The target is a DUF721 domain-containing protein from Burkholderiales.

Target sequence: MRRPDAPPAPKTGGPAVPDPTPISQALAQHQGLARLGLLMQESQRRMALVAPALPGAMTRFVKPGPIDEDGWTLLAANAAVAAKLRQLQPRLEARLQEQGLQPSRVRIKVQQG

Starting nanobody, numbered sequentially rather than by an antibody scheme: QGQLVESGGGLVQPGGSLRLSCADAGSKRFVYLRGWYRQAPGKERELVARILLSDDIYYADFVKGRFTISRDNAKSTLYLQMNSLKPEDTAMYYCAKVVFKGGGPDEVYWGQGTRVTVSA

Predicted complex (target, then binder):
Amino acid sequence: MRRPDAPPAPKTGGPAVPDPTPISQALAQHQGLARLGLLMQESQRRMALVAPALPGAMTRFVKPGPIDEDGWTLLAANAAVAAKLRQLQPRLEARLQEQGLQPSRVRIKVQQG
Amino acid sequence: QGQLVESGGGLVQPGGSLRLSCADAGSKRFVYLRGWYRQAPGKERELVARILLSDDIYYADFVKGRFTISRDNAKSTLYLQMNSLKPEDTAMYYCAKVVFKGGGPDEVYWGQGTRVTVSA
Repeated sequence: MRRPDAPPAPKTGGPAVPDPTPISQALAQHQGLARLGLLMQESQRRMALVAPALPGAMTRFVKPGPIDEDGWTLLAANAAVAAKLRQLQPRLEARLQEQGLQPSRVRIKVQQG
Repeated sequence: QGQLVESGGGLVQPGGSLRLSCADAGSKRFVYLRGWYRQAPGKERELVARILLSDDIYYADFVKGRFTISRDNAKSTLYLQMNSLKPEDTAMYYCAKVVFKGGGPDEVYWGQGTRVTVSA
């Protein structure tokens, strides 16, 4: 059933809505690393958008982290930076919302070691 | 809802212009690709243009500078400005989006389409 190249099932009787499989197949089969690159680029873009809201010296202790369907992670160098980021969290999320970016939730984690 | 609604299609003479719109009804999903596809009678669906999260844009070769894709993230609306239309552009035009799924395959969503007819 998940063979995108297989003939479509003959049961497509409703309105002519295109089979979503071709676009998903093109992305999955040709863009494994490209998909990761898009996510990394978006994480970097979000960092650039929120960096002006951080105290100037603080940005060197914050790195952009993963983004997924639930939110975007900022990596703090230590617990003190993380605590300060948590105080700023509503402001950072508002900046993303102003640009129409979804998801706009920001998660804050301390870098391991 | 995550439902895509296209508008702006119609009948136009060769050389004419149309502007297609695709409204994404308030979805809060993580969309990393939005695009336009078309399907002419008797032909396979083909990509017309798409725009990535990074604002990277791709146009199919047949577009040749005649179409412009754009988006308004605040309104969750995708646009396709179609200029210098040719009879070969006659097709049903579909809006699509790809939603990132961290725990499974990405999901592709389609609108119901808007018809574009280019004839003398």

All structures and binding effects here come from computation, not measurement.

Q: Does Lys28 to Tyr make the binder stick better to the target?

A: No, predicted binding gets worse. Lys28, in CDR1, rests against the target's loop residue Gln102, and with tyrosine the binder cannot be placed reliably. A rigid ring may fit there less well than a flexible chain.

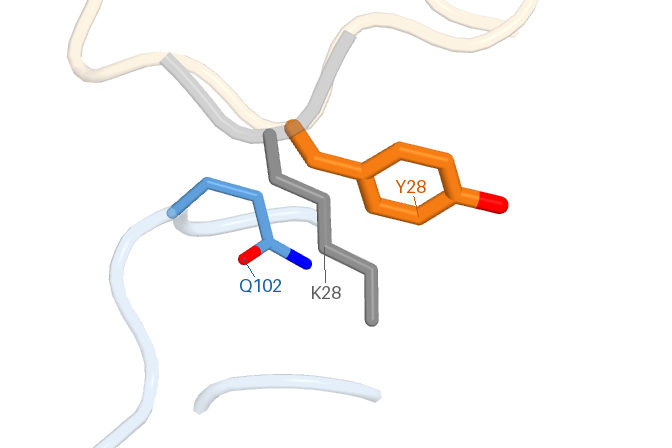
Lys28 to Tyr, with the old side chain gray, the new one orange and the target's Gln102 blue. In every panel, a dashed line is a polar contact in that particular model; the discussion ignores those that don't recur across predictions.

Q: Does Tyr32 to Lys make this nanobody a weaker binder?

A: Yes, it is predicted to be weaker. Tyr32, in CDR1, grazes the target's Leu27, Arg35 and Leu38. The mutant's binding geometry is uncertain, but a positive charge would plausibly sit badly beside two leucines and an arginine.

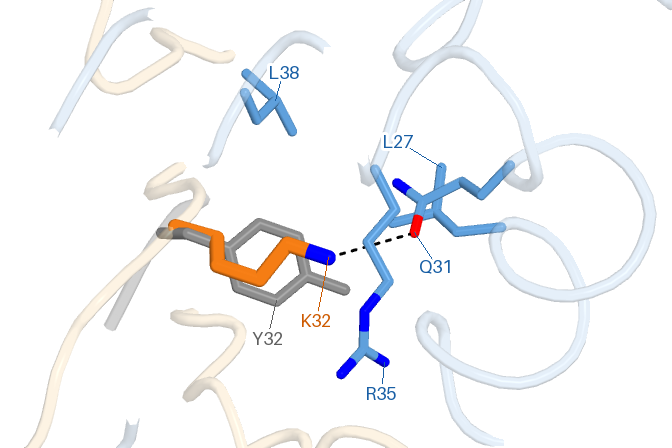
Tyr32 to Lys, with the target's Leu27, Gln31, Arg35 and Leu38.

Q: How does Phe100 to Asp change binding?

A: It erodes predicted binding. This CDR3 ring lies against the target's Arg35, Leu39 and Asp68, and no dependable complex emerges for the mutant. Aspartate probably gives up nonpolar contact while bringing a negative charge toward Asp68.

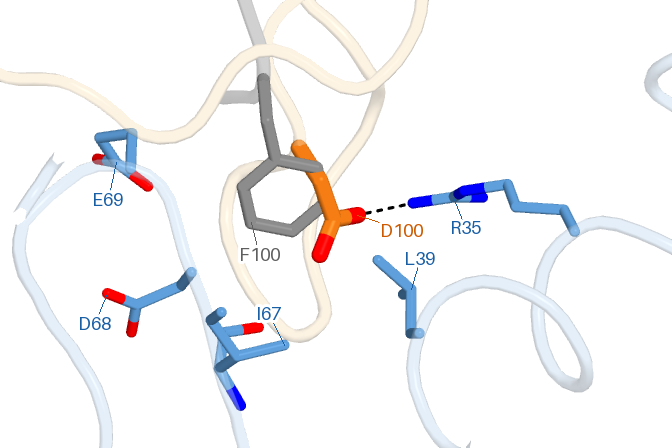
Phe100 to Asp, with the target's Arg35, Leu39 and Asp68.

Q: With Phe100 to Val and Asp106 to Glu, does the binder hold on as well as before?

A: No, it is expected to hold on less well. In the parent sequence, Phe100 covers the target's Arg35, Leu39 and Asp68, while Asp106, also in CDR3, forms a salt bridge with Arg35. Valine may be too small or glutamate too long, but the mutant's pose is unresolved and the effects cannot be separated.

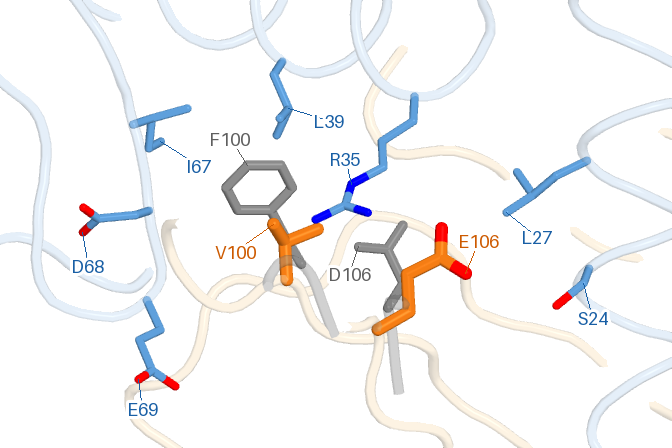
Phe100 to Val and Asp106 to Glu, with the target's Arg35, Leu39 and Asp68.

Q: Does Phe30 to Arg render the binder less effective?

A: Yes, the prediction makes it less effective. Phe30, in CDR1, nestles among the target's Leu39, Ile67, Asp68 and Pro103, whereas the mutant has no trustworthy placement. Despite Asp68, this patch is mostly nonpolar and probably accommodates a charge poorly.

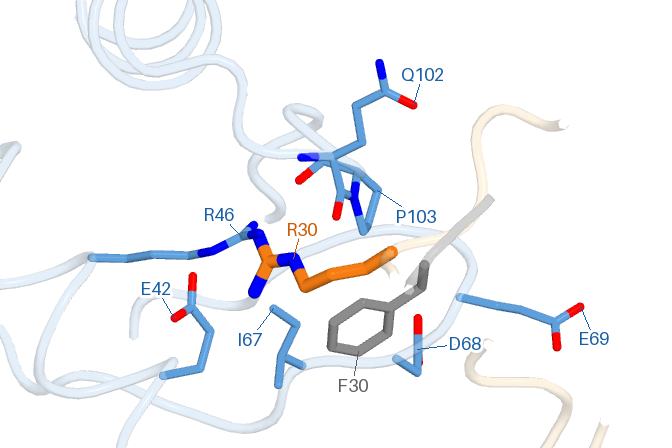
Phe30 to Arg, laid onto the earlier pose, with the target's Ile67, Asp68 and Pro103.

Q: Do Arg29 to Tyr and Asp106 to Ser make the binder stick better?

A: No, computed binding is worse. Arg29, in CDR1, only brushes the target's Gln102, while Asp106 pairs with its Arg35. Serine cannot keep that salt bridge, a likely cost, although the mutant's contacts are uncertain and the tyrosine could also matter.

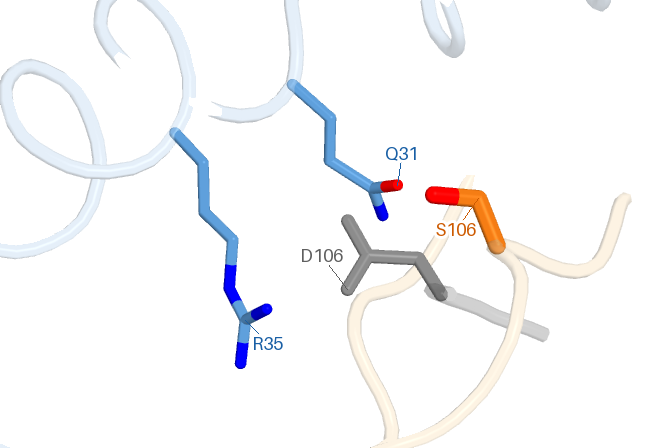
Asp106 to Ser, with the target's Gln31 and Arg35.

Q: Does Leu33 to Asp make this a weaker binder?

A: No, predicted binding is about unchanged, and the parent sequence remains the starting one. Leu33, in CDR1, has no consistent target contact to lose. The mutant cannot be positioned with confidence, however, so this is little evidence that aspartate suits the site.

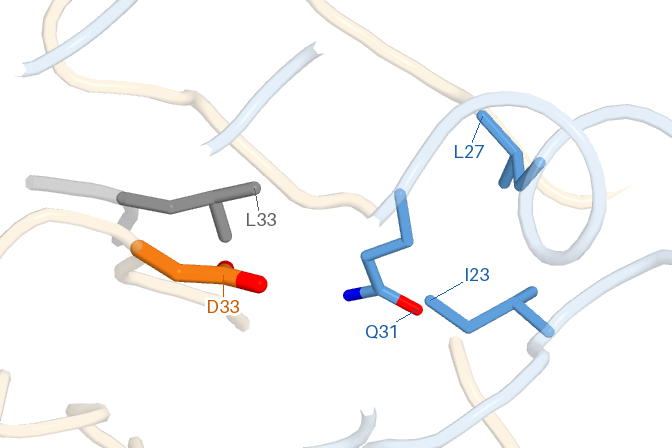
Leu33 to Asp, with the target's Ile23, Leu27 and Gln31.

Q: How do Leu52 to Trp and Phe100 to Asp change binding?

A: They reduce modelled binding. Leu52, in CDR2, meets the target's helical Leu38, and Phe100 meets its Arg35, Leu39 and Asp68; the replacements' contacts are unresolved. Phe100 to Asp was unfavorable alone and may explain the loss. Tryptophan does not rescue it, but its own effect is unknown.

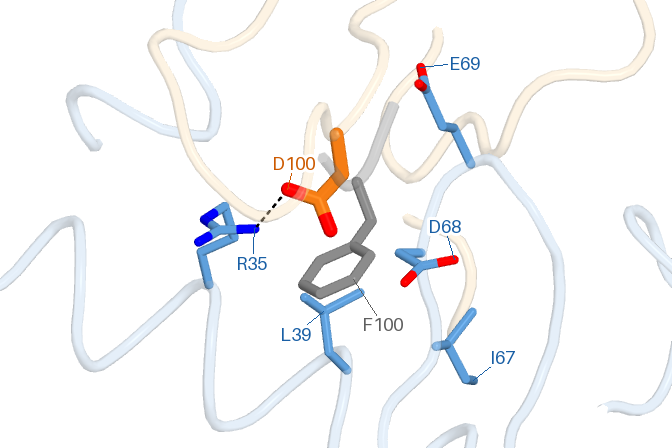
Phe100 to Asp, with the target's Arg35, Leu39 and Asp68.

Q: With Phe100 to Arg and Asp106 to Gln, does the binder still hold on as well?

A: No, its predicted hold is weaker. Both original residues engage the target's Arg35, and the mutant settles into no clear pose. Adding a positive charge near that arginine while removing its negative partner could be costly on both counts.

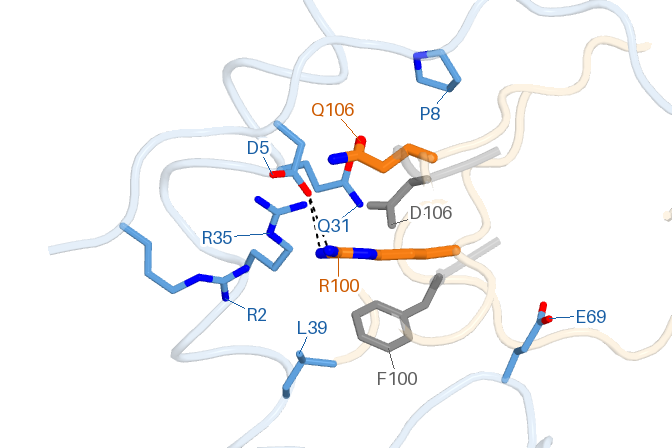
Phe100 to Arg and Asp106 to Gln, with the target's Arg35, Leu39 and Glu69.

Q: Does Phe30 to Leu render the binder less effective?

A: No, it is predicted to be far more effective, and this mutant becomes the parent sequence. Leucine keeps contact with the target's Ile67, on a strand, and Pro103, in a loop, but gives up Leu39 and Asp68. The binder shifts: its Asp55 gains a salt bridge to the target's Arg45, its Lys101 gains a backbone hydrogen bond to Arg35, and its framework Trp110 leaves the target's Pro18. A smaller side chain that is still nonpolar may let the whole binder seat better.

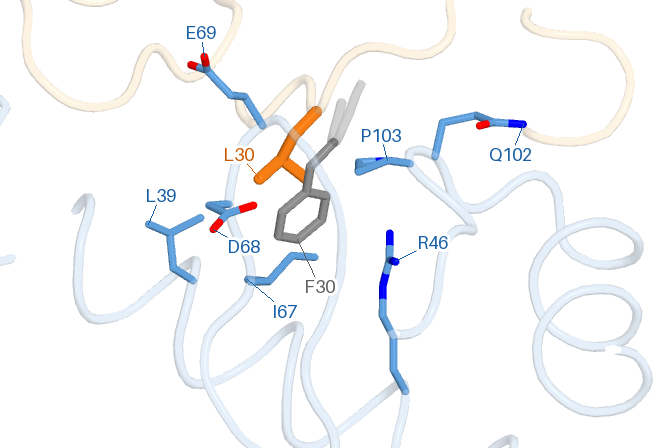
Phe30 to Leu, with the target's Leu39, Ile67, Asp68 and Pro103.

Q: Do Pro105 to Gly and Tyr109 to Phe make the binder stick better?

A: Yes, predicted binding improves, and both CDR3 edits join the parent sequence. Position 105 has no stable target contact before or after, and position 109 loses a faint one with the target's Lys11. As the pose moves, the binder's Asp55 loses its salt bridge, and its Asp106 lies less snugly against the target's Arg35 while keeping the charge pairing. These contacts do not explain the gain. Glycine might relax the loop, but neither edit is tested alone.

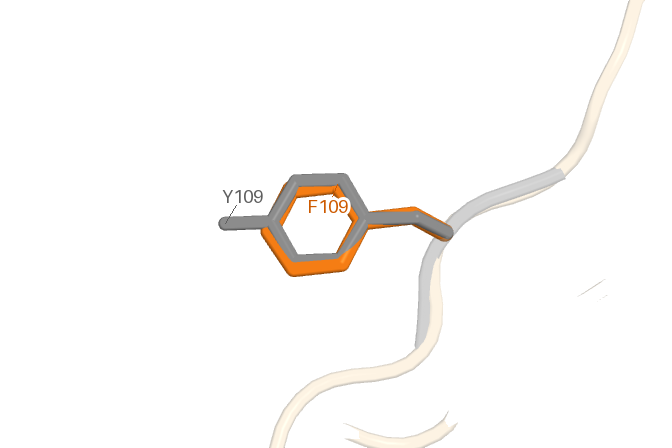
Tyr109 to Phe, with the old binder laid onto the new pose and no target residue close enough to draw.

Q: Do Leu30 to Phe and Asp106 to Glu make this a weaker binder?

A: Yes, far weaker in the prediction. The parent sequence sets Leu30 against the target's Ile67 and Pro103 and pairs Asp106 with its Arg35; the mutant has no reliable pose. Undoing the favorable leucine edit probably accounts for much of the drop, though the longer acid may contribute.

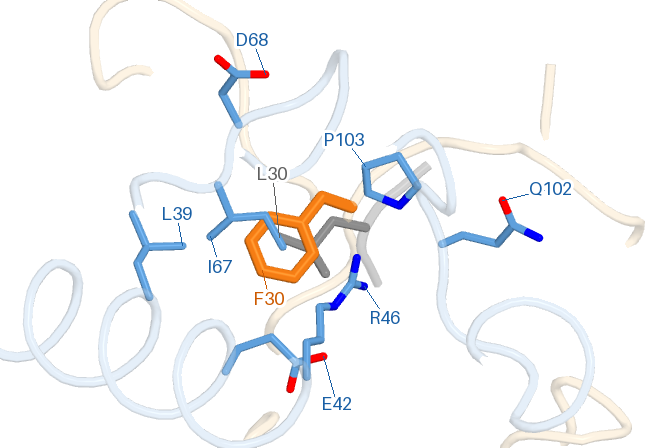
Leu30 to Phe, with the target's Leu39, Ile67 and Pro103.

Q: How do Leu30 to Tyr and Ser54 to Val change binding?

A: They sharply erode computed binding. Leu30 fits against the target's Ile67 and Pro103, whereas Ser54, in CDR2, merely skims its Leu38 and Gln41. The new contacts are uncertain and valine's share is unknown, but the result is consistent with an aromatic ring being too bulky at position 30.

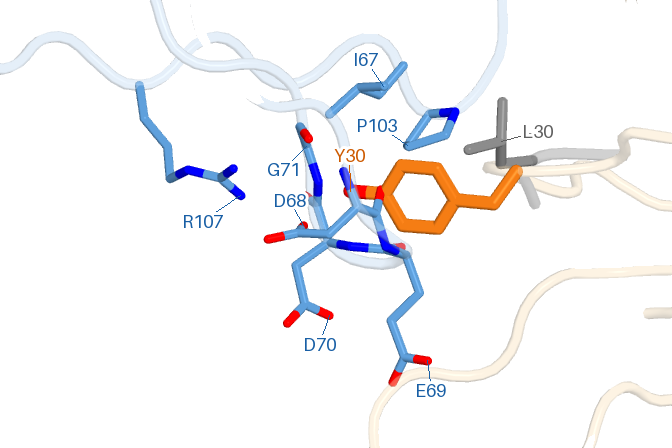
Leu30 to Tyr, laid onto the earlier pose, with the target's Ile67, Asp68 and Pro103.

Q: Does the Tyr58 to Phe mutant hold on as well as before?

A: Yes, about as well by prediction, and the edit is not kept. Tyr58, in CDR2, makes a glancing contact with the target's Asp5. The pose shifts and phenylalanine finds no regular partner, suggesting that the hydroxyl contributes little.

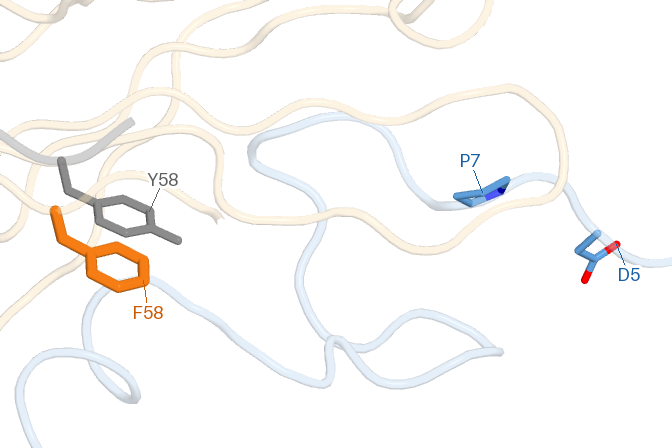
Tyr58 to Phe, with the target's Asp5 and Pro7.

Q: Does Glu107 to Phe render the binder less effective?

A: Yes, it is expected to be less effective. Glu107, in CDR3, has no lasting target contact. Phenylalanine reaches the target's Gly14, and the binder moves so that its Asn73 meets the target's Gly100. These additions leave the loss unexplained, and show that extra contact need not mean a better fit.

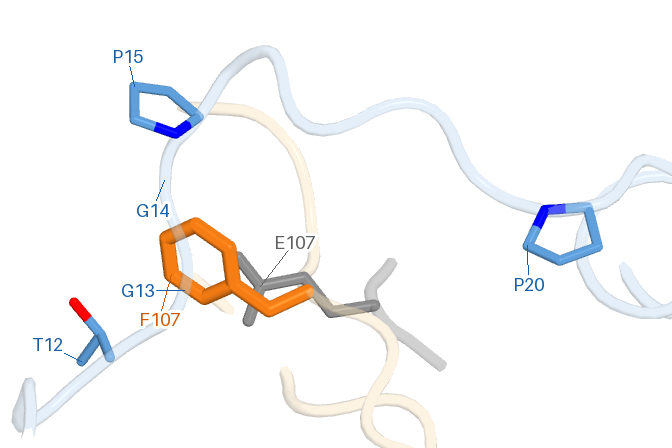
Glu107 to Phe, with the target's Gly13, Gly14 and Pro15.

Q: Does Tyr32 to Leu make this a weaker binder?

A: No, it is predicted to be a stronger one, and the edit enters the parent sequence. By this stage Tyr32 presses against the target's Leu27, Arg35 and Leu38. Leucine, in an adjusted pose, makes only light contact with Arg35, Leu38 and Leu39. Less bulk may let the binder settle against this helix, without the charge that lysine brought.

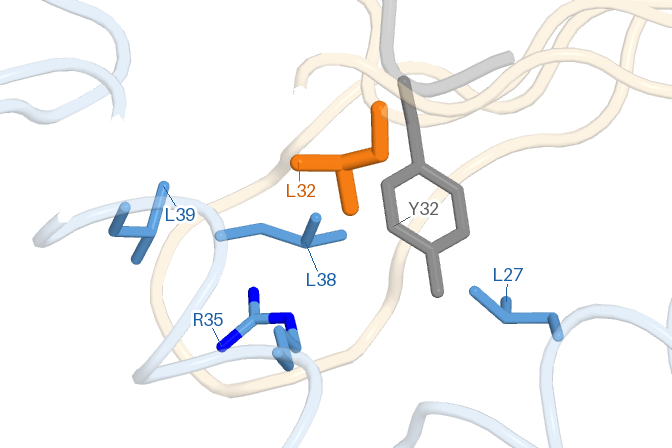
Tyr32 to Leu, with the target's Leu27, Arg35, Leu38 and Leu39.

Q: How does Glu107 to Gln change binding?

A: It leaves predicted binding roughly as is, so the parent sequence stands. Neither side chain engages the target steadily, although a shift brings the binder's Lys28 against the target's Gln102. The charge at 107 seems dispensable when the replacement is polar and similar in size.

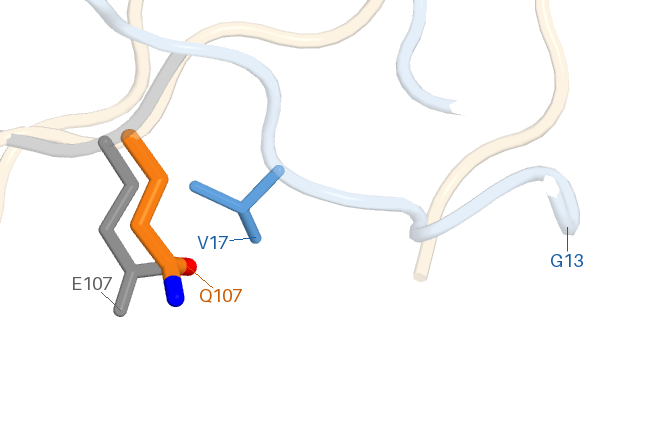
Glu107 to Gln, with the target's Gly13 and Val17.

Q: Does the Gly104 to Gln mutant still hold on as well?

A: Yes, its modelled hold is about the same, and the edit is set aside. Gly104, in CDR3, just reaches the target's Arg35. After a change in pose, glutamine has no persistent contact, so it may simply face solvent.

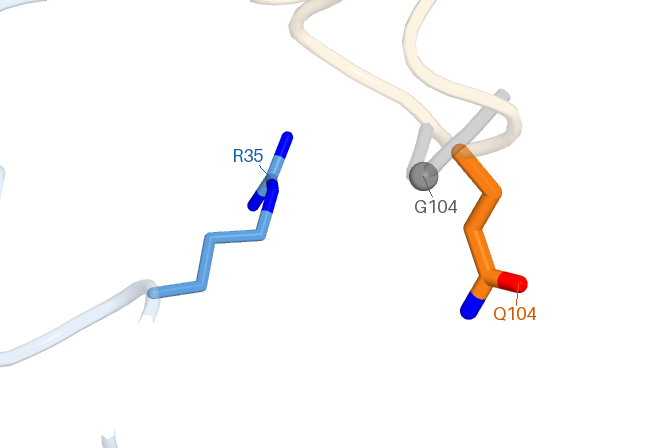
Gly104 to Gln, with the target's Arg35.

Q: Does Gly104 to Thr render the binder less effective?

A: No, it is predicted to be about equally effective, and glycine stays. Threonine also loses the slight contact with the target's Arg35, while the binder shifts and its Lys28 meets the target's Gln102. This position appears to have room for a polar side chain without profiting from one.

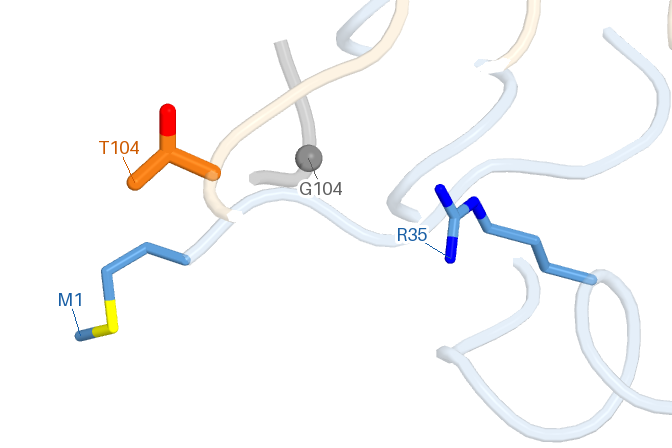
Gly104 to Thr, with the target's Met1 and Arg35.

The best design in the series carries Phe30 to Leu, Tyr32 to Leu, Pro105 to Gly and Tyr109 to Phe. It is predicted to bind far better than the start, with a confidently modelled interface.

Its sequence: QGQLVESGGGLVQPGGSLRLSCADAGSKRLVLLRGWYRQAPGKERELVARILLSDDIYYADFVKGRFTISRDNAKSTLYLQMNSLKPEDTAMYYCAKVVFKGGGGDEVFWGQGTRVTVSA

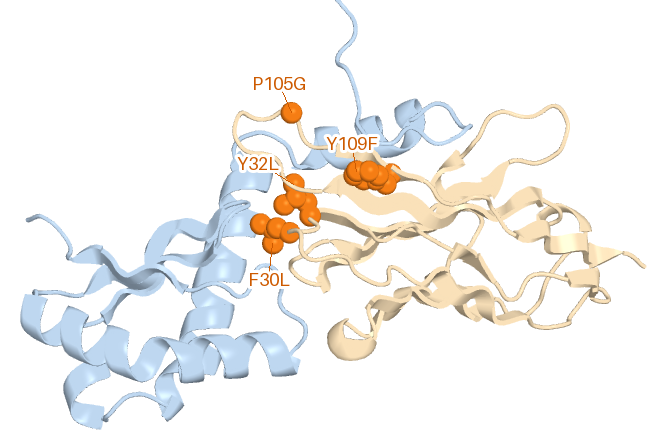
The whole final complex, with the target pale blue, the binder pale orange and the side chains that differ from the start as orange spheres.

Against this target, the predictions favor medium-sized nonpolar side chains in CDR1: above all Leu30, facing the target's Ile67 and Pro103, and then Leu32, beside its Arg35, Leu38 and Leu39. The aromatic and positively charged residues tried at these positions fare worse.

In CDR3 they favor keeping the Phe100 ring against the target's Arg35, Leu39, Asp68 and Glu69, and the short acid Asp106 paired with Arg35, although position 106 is never edited alone. The binder's Lys101 and Gly102 add backbone hydrogen bonds to the target's Arg35 and Glu69, respectively. Gly105 and Phe109 are favored as a pair, despite making no steady contact.

Around this core, the binder's Leu33, Tyr37 and Val98 gather on the target's Ile23, and its Leu52 and Leu53 lie on the target's Leu38 and Glu42, though these contacts are little tested. The binder's Arg71 sits near the target's Arg45, a possible repulsion that no mutant probes. The predictions argue against small or charged replacements at 100, tyrosine at 28 and phenylalanine at 107, and show little preference among the residues tried at 58 and 104.